# Reshaping a nanobody against a Calditrichota thioredoxin

The target was a thioredoxin from Calditrichota, or possibly one domain of it: MEKSNEIFEKINSSALLVAYFSHAECNICKVLRPKVKELVSNYPDVDFLYIDIYENPVLRGQMLVFAVPTIIFFINGREVKRFNRHISIQDITELLNRISGE

The starting binder was this nanobody: QVQLVESGGGLVQPGGSLRLSCVASGFTVSDVLLNWFRQAPGKEREFVAGVLWLFDVTYYADSVKGRFTVSRDDAKNTVYLQMNSLKPEDTGVYYCKRLARSGSSPLWGQGTQVTVSS

Structure prediction before any mutation:
């Protein structure tokens, strides 16, 4: 509950936030997570947030996260893009580059 | 040259209106996440409004909701901030900002002064 409130506040207050939804037993997520975190770290105005769906069941339900990994882009709390299934680092990079004026 | 240039500031009485312009060079303004900020004397910059037309997103600080509106003119590569019902607390230098590119700093304009006083 307390952790979920902090996550909601972060999502709602960030100009651009990349939320990474996962859990500890997702092997694919373990491989992908450091790649996404590193990519996002190259953009100083973009926040990255790891969200464990088992520790945050209210947030999982409200964001309708049915599979992991799921990556959601939020702009000032509004979901604008969602990646799941065939997640491509290149596609995420292309989106970040476009909205930053590439 | 990649730059943002604000204009349209001035001195106005409370209740008045101003329209600020943010002209972009070197990139297409409608594709990017662009924010307006303002800075009153002795204070830190504060968020005013944001826009990303790629996803039809506009959003505003609570202090300006209903009074300020963002719009664009694609032919001029310009974003506008329409400021209505101005209050003395709206006084400050207004900046537009583009999200930082990978490995770079954010792009800021030089600012335009808005002064609301009787």
């Amino acid at each position: 509950m307390e952790k979920s409130n902090e996550i909601f506040e972060k999502i709602n207050s960030s100009a651009l936030l990349v939320a990474y939804f996962s859990h500890a037993e997702c092997n694919i997520c373990k491989v992908l997570r450091p790649k996404v975190k590193e990519l996002v770290s190259n953009y100083p105005d973009v926040d990255f947030l790891y969200i464990d769906i088992y520790e945050n069941p209210v947030l999982r339900g409200q964001m309708l996260v049915f599979a992991v990994p799921t990556i959601i882009f939020f702009i000032n709390g509004r979901e604008v893009k969602r990646f799941n299934r065939h997640i491509s680092i290149q596609d995420i990079t292309e989106l970040l580059n476009r909205i930053s004026g590439e | 040259q990649v730059q943002l240039v604000e204009s349209g500031g001035g001195l106005v009485q409370p209740g008045g209106s101003l329209r600020l312009s943010c002209v972009a060079s070197g990139f297409t303004v409608s594709d990017v996440l662009l924010n307006w900020f303002r800075q009153a004397p002795g204070k830190e910059r504060e968020f005013v409004a944001g826009v990303l037309w790629l996803f039809d997103v506009t959003y505003y600080a609570d202090s300006v909701k209903g009074r300020f509106t963002v719009s664009r003119d694609d032919a001029k590569n310009t974003v506008y901030l329409q400021m209505n019902s101005l209050k003395p607390e709206d006084t400050g230098v207004y900046y537009c900002k583009r999200l930082a590119r990978s490995g770079s700093s954010p792009l800021w304009g030089q600012g335009t002064q808005v002064t609301v006083s009787s």

Structures were modelled, and any gain or loss of binding was computed rather than measured. Numbering runs sequentially along each chain, without an antibody scheme.

The site combined strand residues Ile75, Arg78 and Val80, the helix carrying Leu95, Arg98 and Ile99, and a loop around Asp45. The binder's CDR2 lay across the strands and helix, CDR1 met the helix, and CDR3 reached between the helix end and the loop. Each mutant was compared with the reference, the best design up to that point.

## 1. L52F

Binder Leu52, in CDR2, rested against target Ile75 and Ile99. Given L52F, the binder was predicted to bind far worse. No reliable complex emerged, perhaps because a rigid ring could not fit between the two isoleucines.

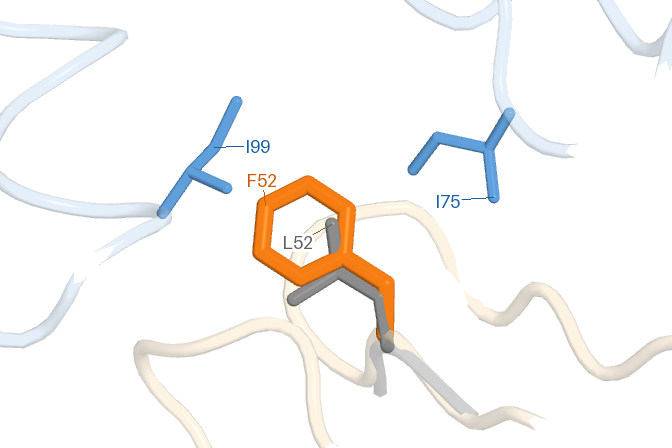
L52F beside target Ile75 and Ile99, with the old side chain gray, the new one orange and target residues blue. Here and below, any dashes link polar atoms that lie close in one sampled model; a bond that most other predictions lack is treated as absent in the text.

## 2. F27Y + L33A + D56Q

Binder Phe27 grazed target Gly101, Leu33 shared a main-chain hydrogen bond with target Ile99, and Asp56's backbone bonded to target Arg78. This mutant was expected to show weaker binding than the reference.

Tyr27 leaned more fully on Gly101 and Ala33 kept the main-chain bond, but Gln56 only brushed Arg78. CDR3 also lost hydrogen bonds to target Asp45 and Gly101, while gaining a salt bridge to Glu102. The lost bonds may explain the decline, though no single change can be blamed.

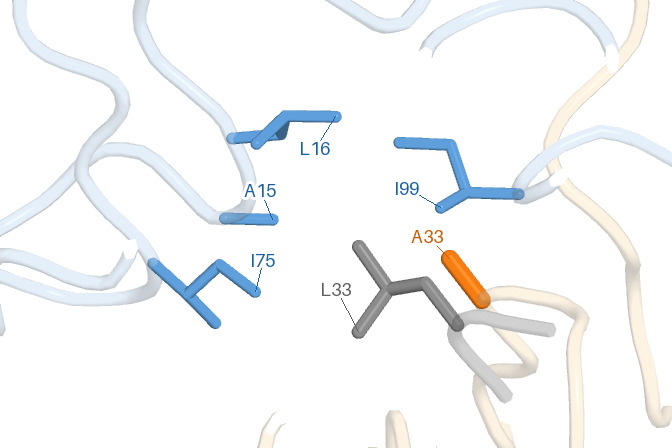
L33A with target Ala15, Leu16, Ile75 and Ile99.

## 3. L33D + L54Y + Y59I

Binder Leu33 bonded to the backbone of target Ile99, Leu54 lay along target Arg98, and Tyr59 covered target Ile75 and Asn76. The predicted grip loosened greatly, and the binder could not be placed with confidence. A carboxylate beside a hydrophobic patch is costly to bury, making Asp33 a suspect, but an untested one.

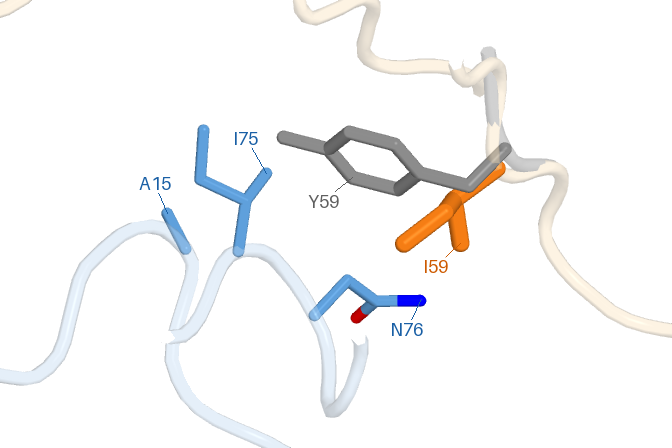
Y59I laid onto the earlier design's pose, with target Ala15, Ile75 and Asn76.

## 4. V57L

Binder Val57, in CDR2, touched only target Arg78. With V57L, the binder was predicted to bind better, and this became the reference. Leu57 kept Arg78 and also reached target Ile75, so the extra carbon probably extended the hydrophobic cover over the strands.

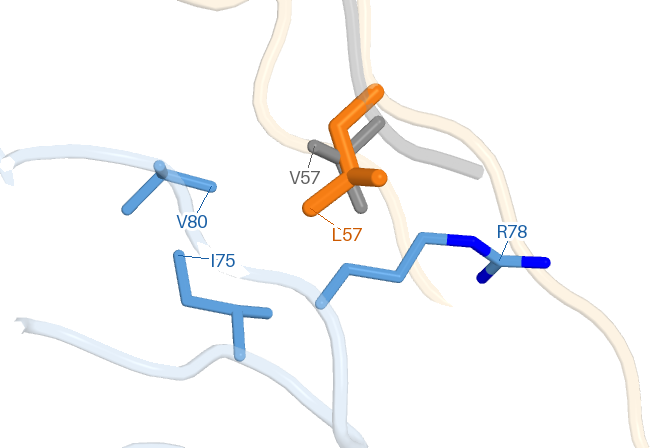
V57L with target Ile75, Arg78 and Val80.

## 5. L57I

Binder Leu57 spanned target Ile75 and Arg78. Its isomer was expected to give weaker binding than the reference.

Ile57 kept both partners and even added target Val80, but binder Leu33 lost its contact with Ile75. Isoleucine, like valine, branches next to the backbone, and that shape may suit this spot less well than leucine's.

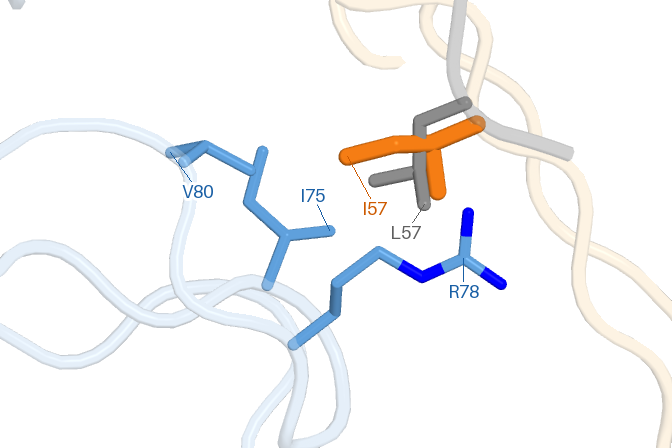
L57I with target Ile75, Arg78 and Val80.

## 6. L99H

Binder Leu99, in CDR3, sat among target Asp45, Ile99 and Ser100. The modelled grip of L99H loosened sharply, leaving no trustworthy binding geometry. A flat, polar imidazole was presumably a poor filler for the space between loop and helix.

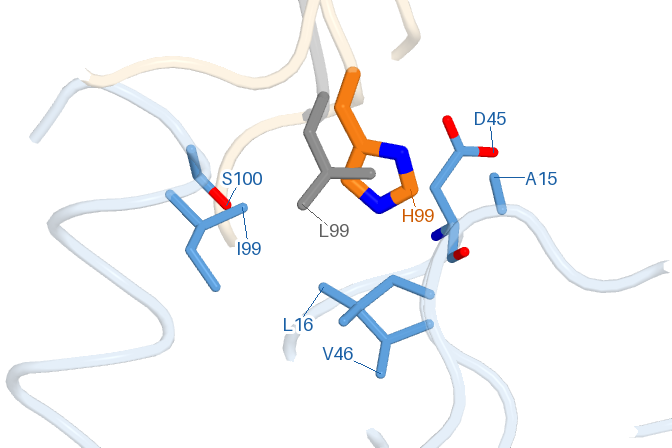
L99H with target Ala15, Leu16, Asp45, Val46, Ile99 and Ser100.

## 7. L54Y

Binder Leu54 lay against target Arg98. Given tyrosine there, the binder was predicted to bind worse.

Tyr54 still met the arginine, and some contacts appeared elsewhere, but binder Asp31 no longer nestled against that arginine and binder Arg98 lost packing with target Ser100. The larger ring may have unsettled the fit around the helix.

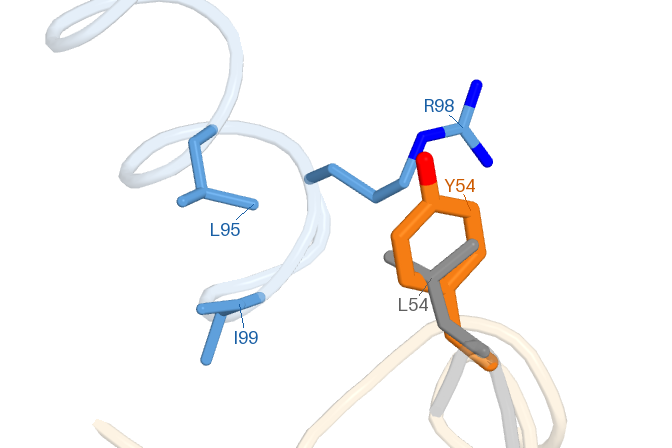
L54Y with target Leu95, Arg98 and Ile99.

## 8. A100S

Binder Ala100 touched target Pro44, and its backbone bonded to target Asp45. A100S was expected to show stronger binding than the reference, and was carried forward.

The new serine only skimmed the target loop from Asn42 to Asp45. Elsewhere, binder Arg98 gained a salt bridge to target Glu102, Leu99 reached target Leu16, and Val32 met target Ser100, while a few other contacts lapsed. A small hydroxyl suits a polar loop, but the serine's own contacts did not explain the gain.

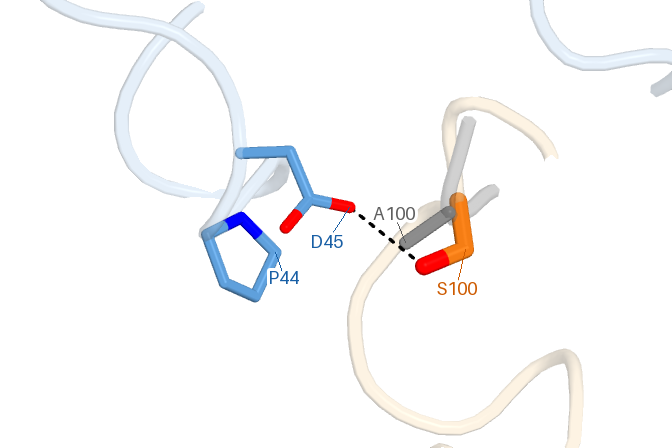
A100S with target Pro44 and Asp45.

## 9. L33F + T58D + R98T

Binder Leu33 touched target Ile75 and bonded to Ile99, while Thr58 had no lasting partner. Binder Arg98 bonded to the backbone of target Ser100 and paired with Glu102. The computed grip loosened considerably.

Phe33 added target Ala15 and Leu16, Asp58 stayed clear, and Thr98 made only glancing contacts. Losing the arginine's bonds could have hurt, although binder Arg101 took up Glu102. Crowding by the new ring was also possible.

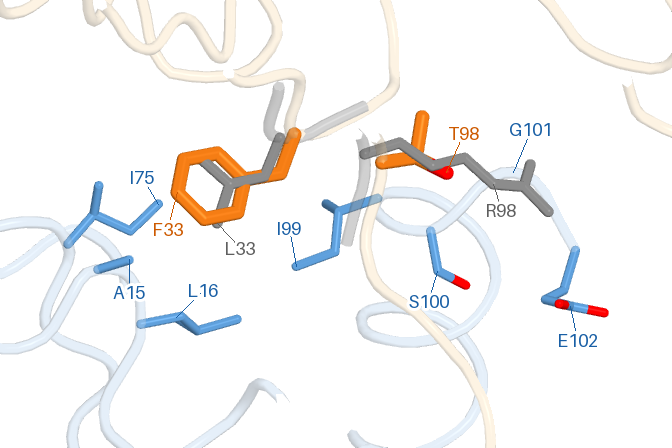
L33F and R98T with target Ala15, Leu16, Ile75 and the stretch from Ile99 to Glu102.

## 10. V29I + L52I + S105G

Binder Val29 and Ser105 had no persistent target contacts, and Leu52 by now touched only target Ile99. With these changes, the binder was predicted to bind better, and all three entered the reference.

Ile52 bridged target Ile75 and Ile99, while Ile29 and Gly105 remained off the interface. Binder Phe55 gained target Ile75 but lost Leu95, and Leu33 gained target Ala15. Snugger packing around Ile75 is a plausible reason, but the remote changes could also have helped by altering loop shape.

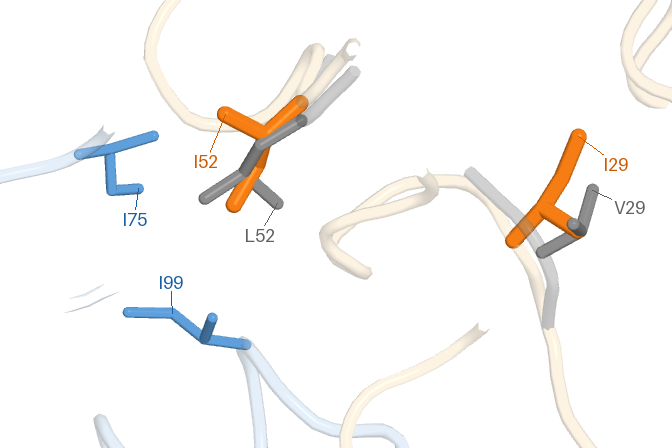
L52I and V29I, with target Ile75 and Ile99.

## 11. L33F

Binder Leu33 contacted target Ala15 and Ile75 and held its main-chain bond to Ile99. L33F alone was expected to show much weaker binding than the reference.

Phe33 kept all of this and added target Leu16. However, binder Phe55 lost target Ile99, and binder Arg98 lost its packing with target Ser100 and its bond to Gly101. The ring probably displaced neighbouring loops, and may have contributed to the decline of mutant 9 too.

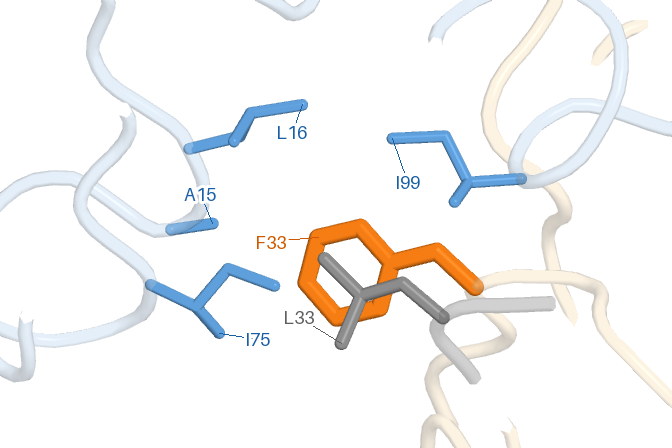
L33F with target Ala15, Leu16, Ile75 and Ile99.

## 12. V32P + L54I + R101S

Binder Val32 touched target Ser100, Leu54 touched target Arg98, and Arg101 stretched across target Asn42, Tyr43 and Glu102. The predicted grip loosened markedly.

Pro32 shifted to target Gly101, Ile54 kept the arginine, and Ser101 retained only Glu102. Binder Arg98 lost its salt bridge, and Ser102 traded its bond to target Asn42 for one to Glu102. CDR3 seems to have lost anchorage, though the changes were not separated.

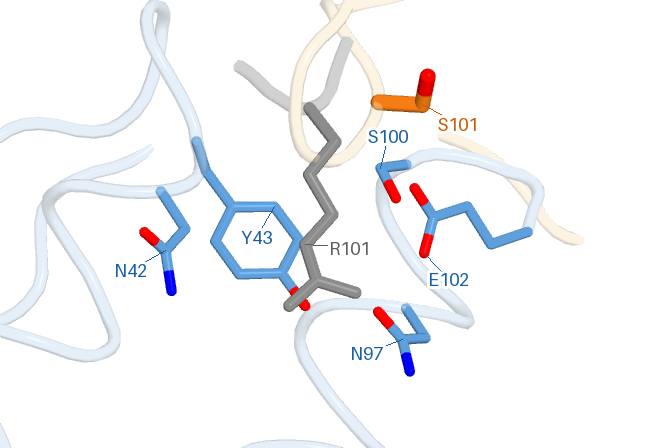
R101S with target Asn42, Tyr43, Asn97, Ser100 and Glu102.

## 13. I52H

Binder Ile52 sat between target Ile75 and Ile99. Given histidine, the binder was predicted to bind far worse, and no dependable complex was found. Together with L52F, this suggested a space that takes aliphatic side chains but not rings, whether polar or not.

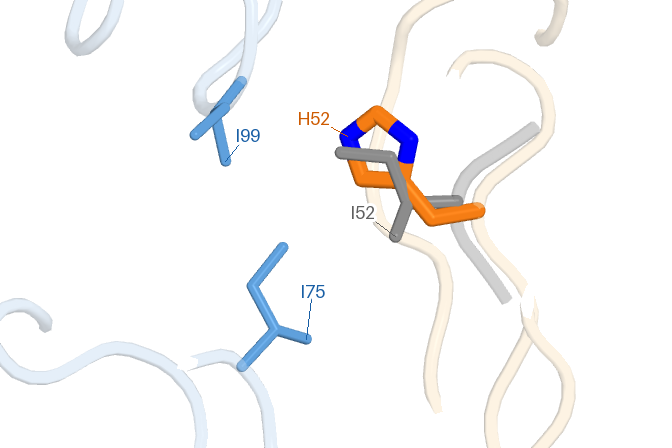
I52H with target Ile75 and Ile99.

## 14. L54G

Binder Leu54 had target Arg98 as its only partner. L54G was expected to show far weaker binding than the reference.

Gly54 made no lasting contact. Removing the side chain presumably uncovered the arginine's aliphatic stem and made CDR2 more flexible. Since tyrosine also fell short, a medium-sized side chain seemed the best fit.

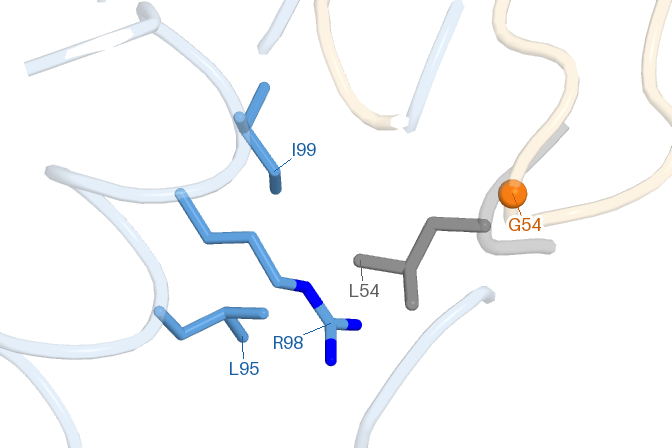
L54G with target Leu95, Arg98 and Ile99.

## 15. L54K + S100F + R101K

Binder Leu54 lay on target Arg98, Ser100 by now hydrogen-bonded to target Asp45 through both backbone and side chain, and Arg101 spanned target Asn42, Tyr43 and Glu102. The modelled grip loosened drastically, with no credible placement. Lys54 would put like charges together, and Phe100 would swap a bonding hydroxyl for bulk, but their shares remain unknown.

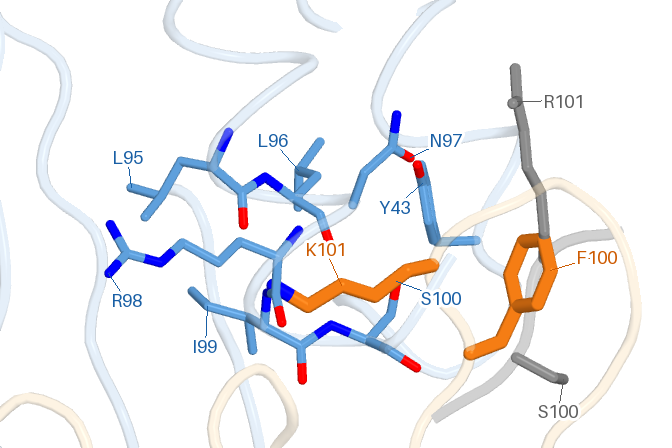
S100F and R101K laid onto the earlier design's pose, with target Tyr43 and the stretch from Leu95 to Ser100.

## 16. Y59I

Binder Tyr59 covered target Ile75 and Asn76. With Y59I alone, the binder was predicted to bind worse.

Ile59 kept Asn76 and met target Arg78, and binder Phe47 also reached Asn76, but position 59 no longer touched Ile75. The tyrosine's reach was probably what completed that cover. Neither this change nor L54Y alone matched the severity of mutant 3, pointing there to L33D or to the combination.

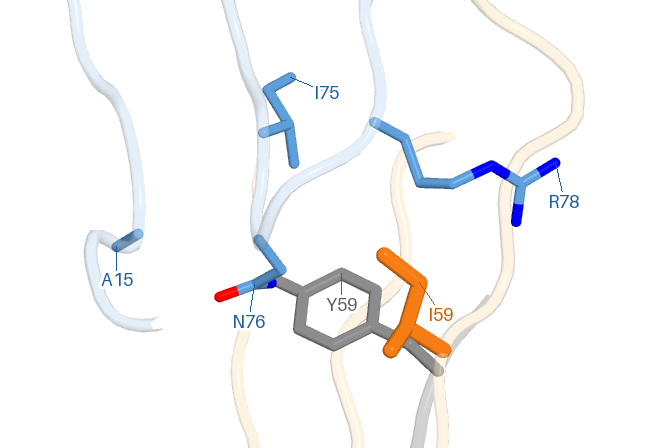
Y59I with target Ala15, Ile75, Asn76 and Arg78.

## 17. L54K + L57V + L99R

Binder Leu54 touched target Arg98, Leu57 touched target Ile75 and Arg78, and Leu99 lay among target Leu16, Asp45 and Ser100. This mutant was expected to show much weaker binding than the reference, and yielded no convincing complex. It undid the earlier gain at 57 and put charges at two packing positions. Even with Asp45 nearby, an arginine may have been too large and polar at 99.

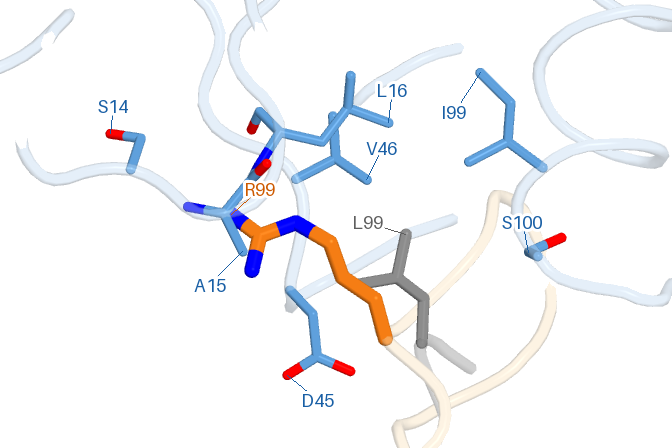
L99R laid onto the earlier design's pose, with target Ser14, Ala15, Leu16, Asp45, Val46, Ile99 and Ser100.

## 18. L54I + L99M + S100D

Binder Leu54 rested on target Arg98, while Leu99 and Ser100 both engaged target Asp45, by packing and hydrogen bonding respectively. The computed grip loosened severely, and the binder's position was uncertain. Repulsion between the new Asp100 and Asp45 is a natural explanation, though the two hydrophobic swaps could also have mattered.

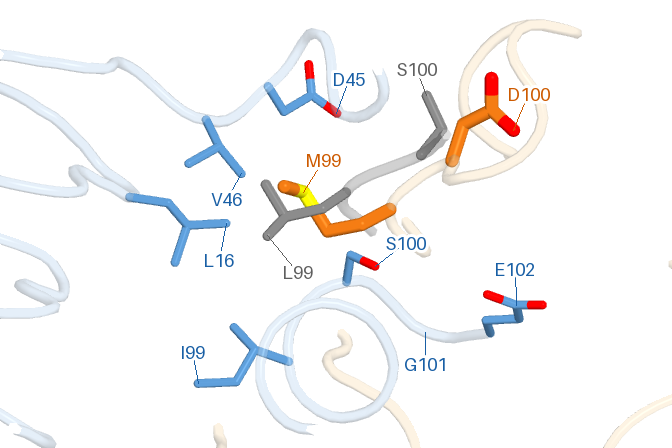
L99M and S100D with target Leu16, Asp45, Val46 and the stretch from Ile99 to Glu102.

## The final design

The best design was mutant 10, carrying V29I + L52I + V57L + A100S + S105G. It was predicted to bind far better than the starting nanobody, with a confidently modelled interface.

Its sequence was: QVQLVESGGGLVQPGGSLRLSCVASGFTISDVLLNWFRQAPGKEREFVAGVIWLFDLTYYADSVKGRFTVSRDDAKNTVYLQMNSLKPEDTGVYYCKRLSRSGSGPLWGQGTQVTVSS

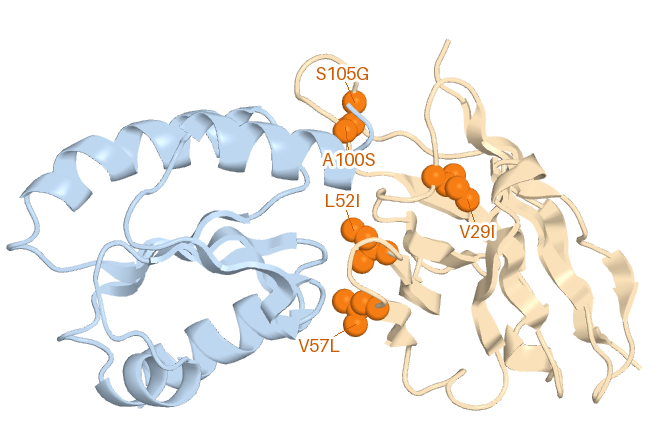
The final complex, with the target pale blue, the binder pale orange and side chains that differ from the start as orange spheres.

## What this target wants

The predictions favor a closely fitted hydrophobic cover over target Ile75 and Ile99, supplied by binder Leu33, Ile52, Phe55, Leu57 and Tyr59. Position 52 suits an aliphatic side chain, 57 prefers leucine to valine or isoleucine, and 59 prefers tyrosine to isoleucine. Binder Leu54 should stay against target Arg98, which also pairs with binder Asp31.

In CDR3, the predictions favor leucine at 99 and a small serine at 100, beside target Asp45. Binder Lys97 pairs with that aspartate, and binder Arg98 and Arg101 hold the target's tail around Glu102, although these basic residues were never changed singly.

They argue against rings at 33, 52 and 99, and against either glycine or tyrosine at 54. Charges at 33, 54, 99 and 100 also look risky, but were tried only in combinations. Extra contacts were no guarantee: Phe33 and Ile57 each touched more of the target, yet cost their neighbours contacts and lowered predicted binding.